# Side-chain swaps in a minibinder against dynactin subunit 5

The target is metazoan dynactin subunit 5, part of the dynactin complex that assists the motor dynein.

Target sequence: MRAVVFSLQVPPLDRTDDSADQSTIVMNDCIIRGDLANVRVGRHCVVKSRSVIRPPFKKFSKGVAFFPLHIGDHVFIEEDCVVNAAQIGSYVHVGKNCVIGRRCVLKDCCKILDNTVLPPETVVPPFTVFSGCPGLFSGELPECTQELMIDVTKSYYQKFLPLTQV

Starting binder, 68 residues: GRRRRDEDEELKKLLKKARKYFEEYYRRRRKSGGSGDSKRRIKIIEDWFEDILRILKEIQEFNERRRR

Structure prediction before any mutation:
């Protein structure tokens, strides 16, 4: 079994057209299990140290199947998270020490507070905040969320490029 | 150098933008009356803006280390 980890060394650049900036920062000791099922991560995402991104599974009477995991653009995932989501949209901020349960769906512009455990198959609507164990609706985000997440993730990427070349 | 100063100025603008958005949000909520639920929701938004500011400060600290 193999893990696929995007190193901090070389974010890919698309050389074919204007969809080219596929750069995502993956910090130390992250585990991305693209060997279990497809893992797609968009542009300008940040995955901080020791976080695990693992495709979700579902247990059937006849065995176990793994499902693809998709992460959109401008997603910021803090340290020590375990992400077993089916889908994370764009402009999403996941706090430290979170567990995103199997086949969860995080819509655009949502926030998961630190130390949250989302049960399997939780759907987080756009512009909402979930927190706690179990993770439940805690509040709403303002309209400016998308703009701020774009600004933050782009600024983060631009400043960290020299450090990712190990 | 000159590039460091430009980066610091861009970061300061972003910090000011984030604070301005928070202040506008807070002002609107005060106008609609202060229920108990409103206090809890305002706190969540404050915490989210603090997280944004923390991330921006991480970038600022990184830039200062590069100067050394």
């Amino acid at each position: 079994m193999r893990a696929v980890v995007f190193s901090l060394q070389v974010p890919p650049l698309d050389r074919t057209d204007d969809s080219a900036d596929q750069s995502t920062i993956v910090m130390n000791d992250c585990i991305i299990r693209g060997d279990l099922a497809n893992v797609r991560v968009g542009r300008h995402c940040v995955v901080k140290s020791r976080s695990v991104i693992r495709p979700p599974f579902k247990k059937f009477s006849k065995g176990v199947a793994f499902f693809p995991l998709h992460i959109g653009d401008h997603v910021f995932i803090e340290e020590d998270c375990v992400v077993n989501a089916a889908q994370i949209g764009s402009y999403v901020h996941v706090g430290k020490n979170c567990v995103i349960g199997r086949r969860c769906v995080l819509k655009d512009c949502c926030k998961i507070l630190d130390n949250t455990v989302l049960p399997p198959e939780t759907v987080v609507p756009p512009f909402t905040v979930f927190s706690g164990c179990p993770g439940l609706f805690s509040g709403e985000l303002p309209e400016c969320t998308q703009e701020l997440m774009i600004d933050v993730t782009k600024s983060y990427y631009q400043k960290f490029l020299p450090l990712t070349q190990v | 150098g000159r590039r460091r100063r430009d980066e610091d100025e861009e970061l300061k603008k972003l910090l000011k933008k984030a604070r301005k958005y928070f202040e506008e949000y807070y002002r609107r909520r005060r106008k609609s009356g202060g229920s108990g639920d409103s206090k809890r929701r305002i706190k969540i938004i404050e915490d989210w803006f603090e997280d944004i500011l923390r991330i921006l400060k991480e970038i600022q600290e990184f830039n200062e280390r590069r100067r050394r």

The site centers on a helical stretch of the target from C144 to L163. Beside it lie strand residues S138 to E140 and loop residues including K48, F76, E78, H93, K111, L141 and P142. The binder meets this surface with two helices.

All structures and binding outcomes here are computed predictions, and none has been measured in an assay.

## 1. I59A

In binder helix 2, I59 rests against the target's S155, Y156 and K159. Shortening it to alanine seems not to matter for predicted binding, so the starting design stays. A59 still reaches Y156 and K159, which may make up for losing S155.

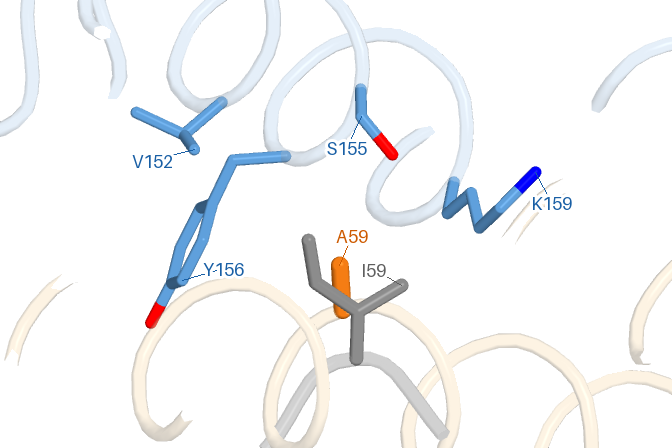
I59A beside target V152, S155, Y156 and K159, with the old side chain gray, the new one orange and target residues blue. These views use one predicted model apiece and draw its polar contacts as dashes; the text counts only contacts that most of the models share.

## 2. R54K

R54, in helix 2, forms a salt bridge with target E78 while sitting near the like charges of K48 and K96. On this prediction, R54K would make binding much weaker. The mutant has no reliable placement on the target. Lysine keeps the charge, so arginine's reach and broad hydrogen-bonding group may be what E78 needs.

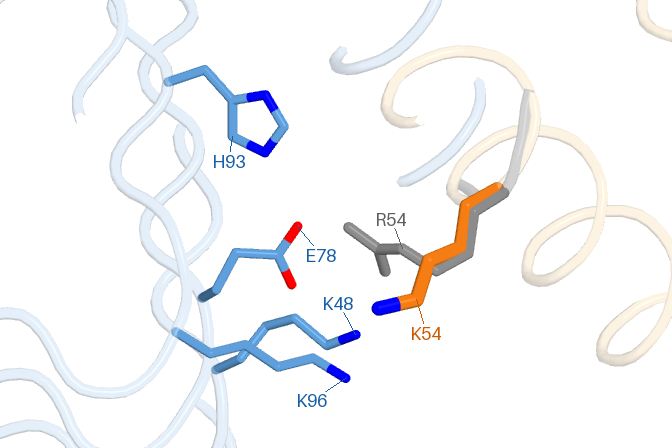
R54K with target K48, E78, H93 and K96.

## 3. E58D

One turn along, binder E58 pairs with target K48 and hydrogen-bonds to Y156. Relative to the best design so far, E58D makes the modelled interaction weaker. The complex becomes uncertain, perhaps because aspartate is one carbon too short to serve both partners.

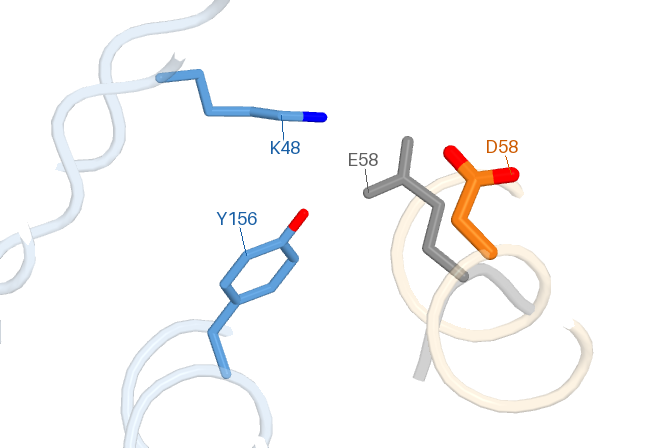
E58D with target K48 and Y156.

## 4. E58Y

Tyrosine now replaces the same glutamate, the partner of target K48 and Y156. Under E58Y, predicted binding is worse, again without a trustworthy pose. Tyrosine has reach but no charge, so the two swaps suggest that this position needs both.

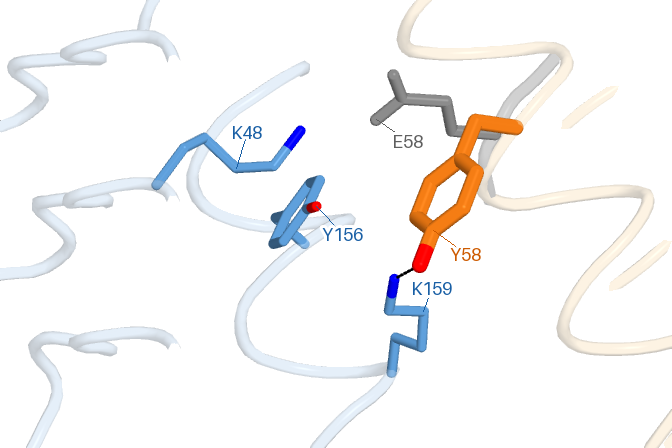
E58Y with target K48, Y156 and K159.

## 5. I55V

I55, in helix 2, nestles among target F76, V152 and Y156. The I55V mutant is expected to bind far less avidly than the best design so far. No dependable arrangement emerges. Removing a single carbon plausibly leaves this hydrophobic patch underfilled.

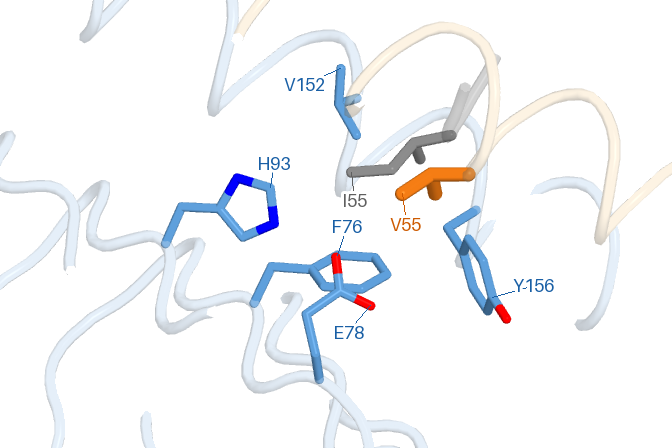
I55V with target F76, E78, H93, V152 and Y156.

## 6. R41Q

Early in helix 2, R41 only grazes target E140. For R41Q, the computed binding verdict is favorable, and the swap is carried forward. Q41 lies against E140 and hydrogen-bonds to its backbone, which a shorter, neutral amide may be better placed to do. Binder Y25 also gains contact with target P142, and binder R65 with L163.

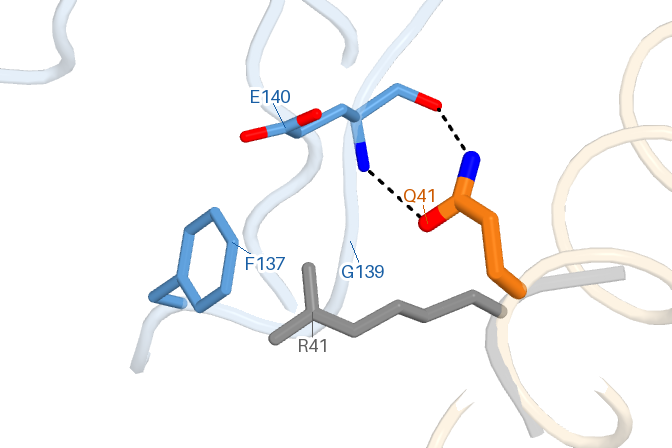
R41Q with target F137, G139 and E140.

## 7. E7D

In helix 1, E7 makes only glancing contact with target K159. E7D seems to help predicted binding and joins R41Q in the best design so far. D7 forms a salt bridge with K159, probably because the shorter side chain holds its charge in a more useful place.

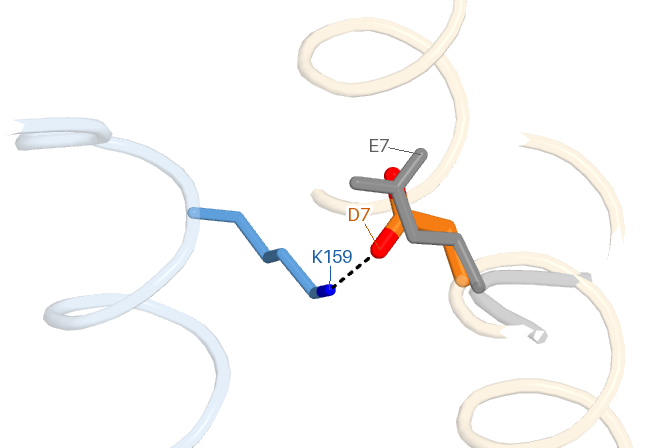
E7D with target K159.

## 8. Y21H

Y21, in helix 1, covers target C144, E147 and L148 and hydrogen-bonds to E147. The prediction is that Y21H would make binding much weaker. H21 keeps the hydrogen bond but no longer packs against E147, and binder K17 loses L148. The larger ring's coverage apparently matters beyond the hydrogen bond.

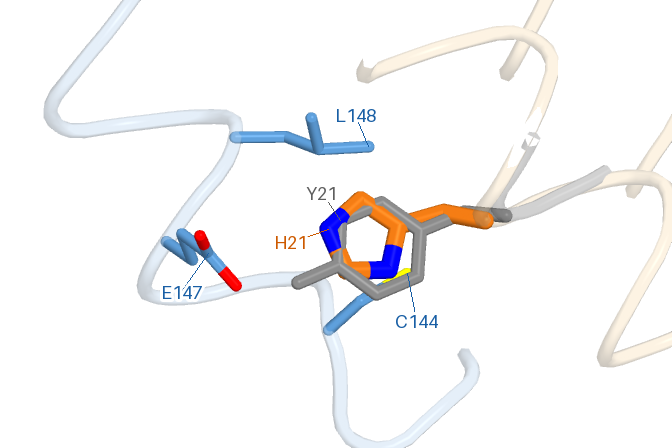
Y21H with target C144, E147 and L148.

## 9. I59L

Binder I59, lying against target S155, Y156 and K159, becomes its isomer leucine. Compared with the best design so far, I59L makes the modelled interaction far weaker. L59 touches the same three residues, but binder E10 loses its salt bridge to K159 and E58 its packing against Y156. Since alanine is tolerated, leucine's different branching may be disturbing its neighbors.

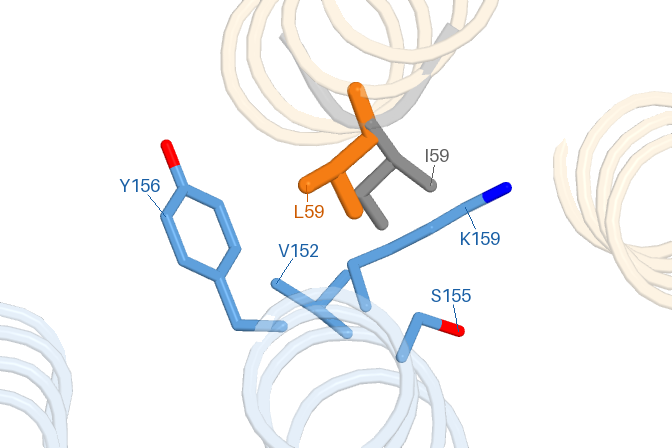
I59L with target V152, S155, Y156 and K159.

## 10. W48F

W48, in helix 2, spreads across target K111, L141, P142, C144, T145 and L148. With W48F, predicted binding is worse, so tryptophan stays. F48 misses K111 and C144, and binder Y25 loses P142. The smaller ring seems to cover too little in this setting.

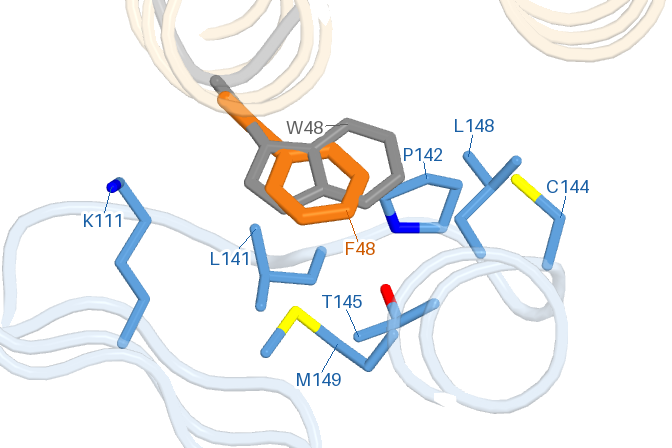
W48F with target K111, L141, P142, C144, T145, L148 and M149.

## 11. Y25E

Y25, in helix 1, leans on target P142. The Y25E mutant is expected to bind more avidly and becomes the best design so far. E25 still touches P142. Binder R29 gains a hydrogen bond to the backbone of target E140 and L14 reaches V152, while Q41 lets go of E140 and W48 of T145. The benefit may come from this resettling, as E25 forms no salt bridge with the target.

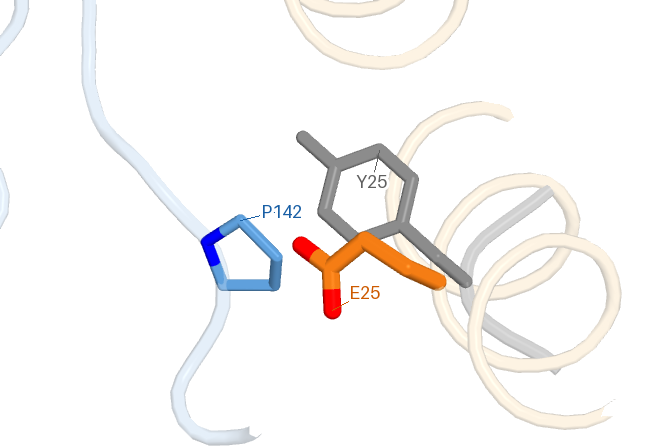
Y25E with target P142.

## 12. L14I

L14, in helix 1, contacts target D151 and V152. The computed binding verdict on L14I is neutral, and leucine stays. I14 keeps only D151, while binder E10 gains a hydrogen bond to target S155, possibly an even trade.

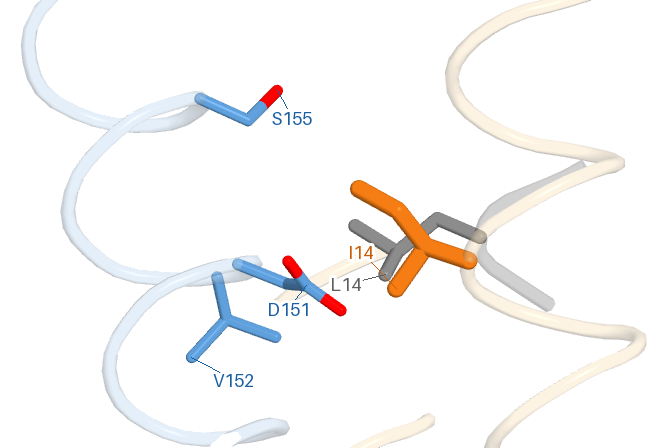
L14I with target D151, V152 and S155.

## 13. W48F

This swap returns in a binder that now carries E25, where W48 touches target L141, P142, C144 and L148. Here W48F seems to make little difference to predicted binding, and it is not kept. F48 gives up C144 but adds K111 and T145, and binder F49 reaches L148, though some helix 1 contacts fade. Only Y25E separates this mutant from mutant 10, so the cost of the smaller ring appears to depend on its surroundings.

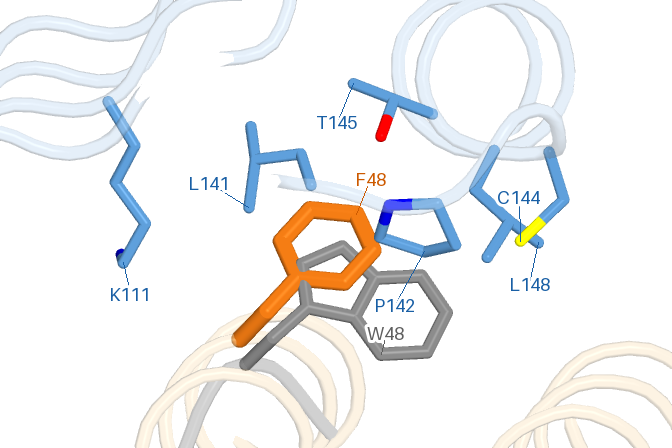
W48F with target K111, L141, P142, C144, T145 and L148.

## 14. E25G

Binder E25, resting on target P142, becomes glycine. On this prediction, E25G would make binding much weaker. G25 has no lasting contact, and the R29–E140 and L14–V152 contacts disappear, although binder Q41 regains E140. Tyrosine and glutamate both offer P142 a side chain, whereas glycine offers none and may also loosen the helix.

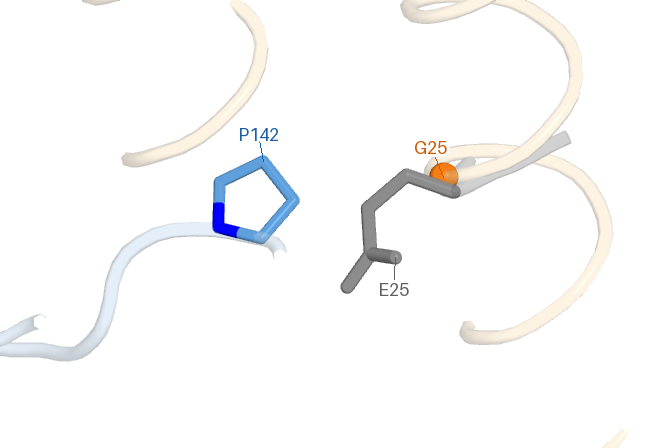
E25G with target P142.

## 15. K16N

K16, in helix 1, makes no persistent contact with the target. Relative to the best design so far, K16N leaves the modelled interaction about as strong and is not adopted. N16 also stays clear of the target, which likely explains the indifference.

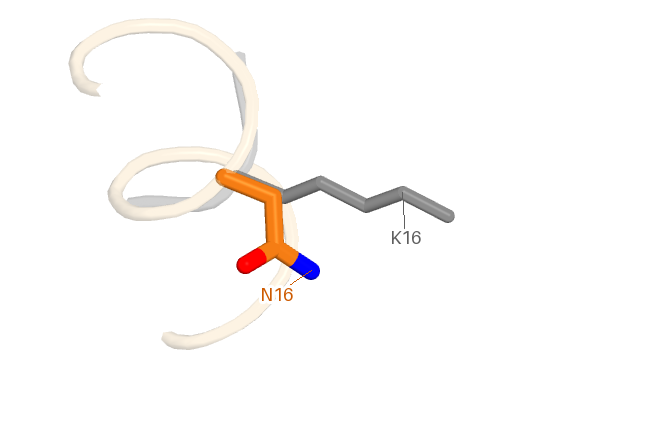
K16N, with no target residue close enough to draw.

## 16. R29W

R29, in helix 1, hydrogen-bonds to the backbone of target E140. Under R29W, predicted binding is essentially unaffected, and arginine stays. W29 just brushes E140, but binder Q41 takes over the backbone hydrogen bond, suggesting that either residue can supply it.

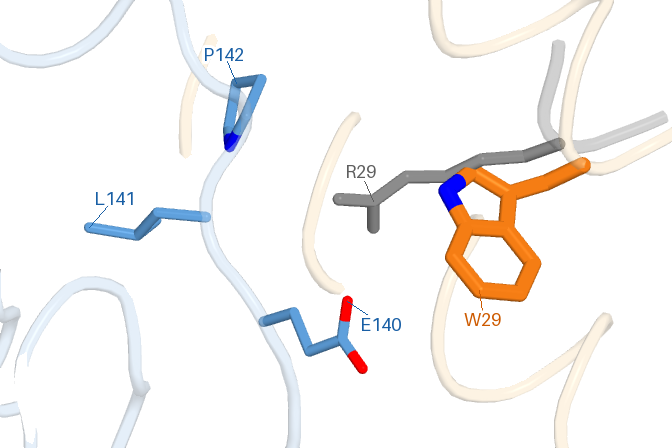
R29W with target E140, L141 and P142.

## 17. I59R

Arginine replaces binder I59 against target S155, Y156 and K159. The I59R mutant is predicted to bind far less avidly than the best design so far, and its placement is uncertain. A long, positive side chain may crowd a spot that also rejects leucine, while repelling K159.

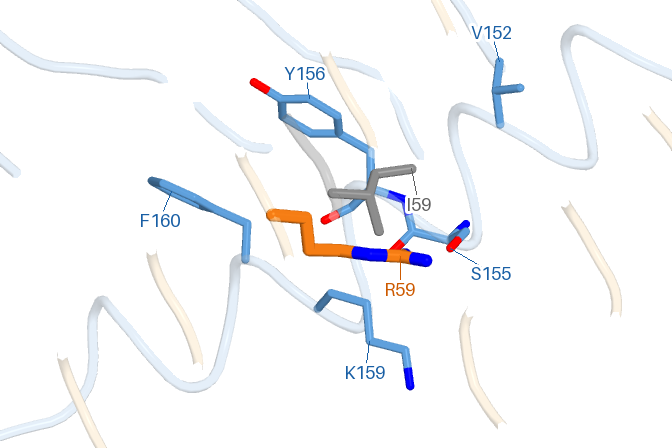
I59R laid onto the earlier design's pose, with target V152, S155, Y156, K159 and F160.

## The resulting design

The best design overall is mutant 11, carrying E7D+Y25E+R41Q. Its interface is modelled with confidence, and it is predicted to bind far better than the start.

Final sequence: GRRRRDDDEELKKLLKKARKYFEEEYRRRRKSGGSGDSKRQIKIIEDWFEDILRILKEIQEFNERRRR

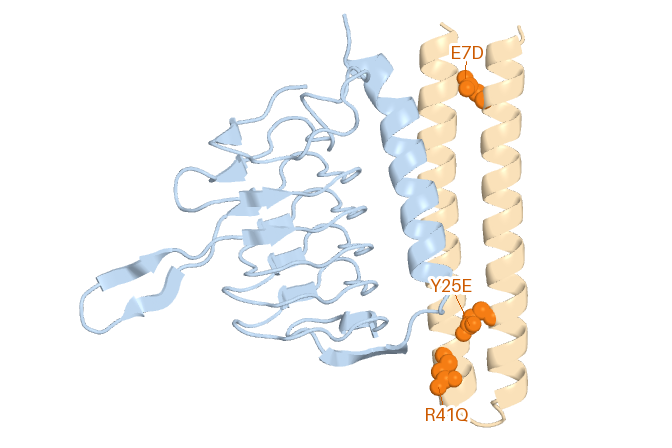
The final complex, with the target pale blue, the binder pale orange and the side chains that differ from the start as orange spheres.

## What this target wants

The predictions favor close-fitting packing along the target's helical stretch. Binder Y21 covers C144, E147 and L148, while I55 fills the patch at F76 and Y156. Position 48 suits a large aromatic over L141, P142 and L148, with tryptophan the safer choice. Position 59 accepts isoleucine or alanine.

Around that packing, they favor polar side chains of the right reach: binder R54 for target E78, E58 for K48 and Y156, and D7 for K159. Glutamate does best of those tried at 25, beside P142. Glutamine at 41 improves on arginine, though R29 supplies the bond to E140's backbone in the final design. Positions 14, 16 and 29 each tolerate the one swap tried.

The predictions argue against histidine at 21, glycine at 25, lysine at 54, valine at 55, aspartate or tyrosine at 58, and leucine or arginine at 59. Several of these look conservative, so matching charge or hydrophobicity alone appears insufficient on this surface.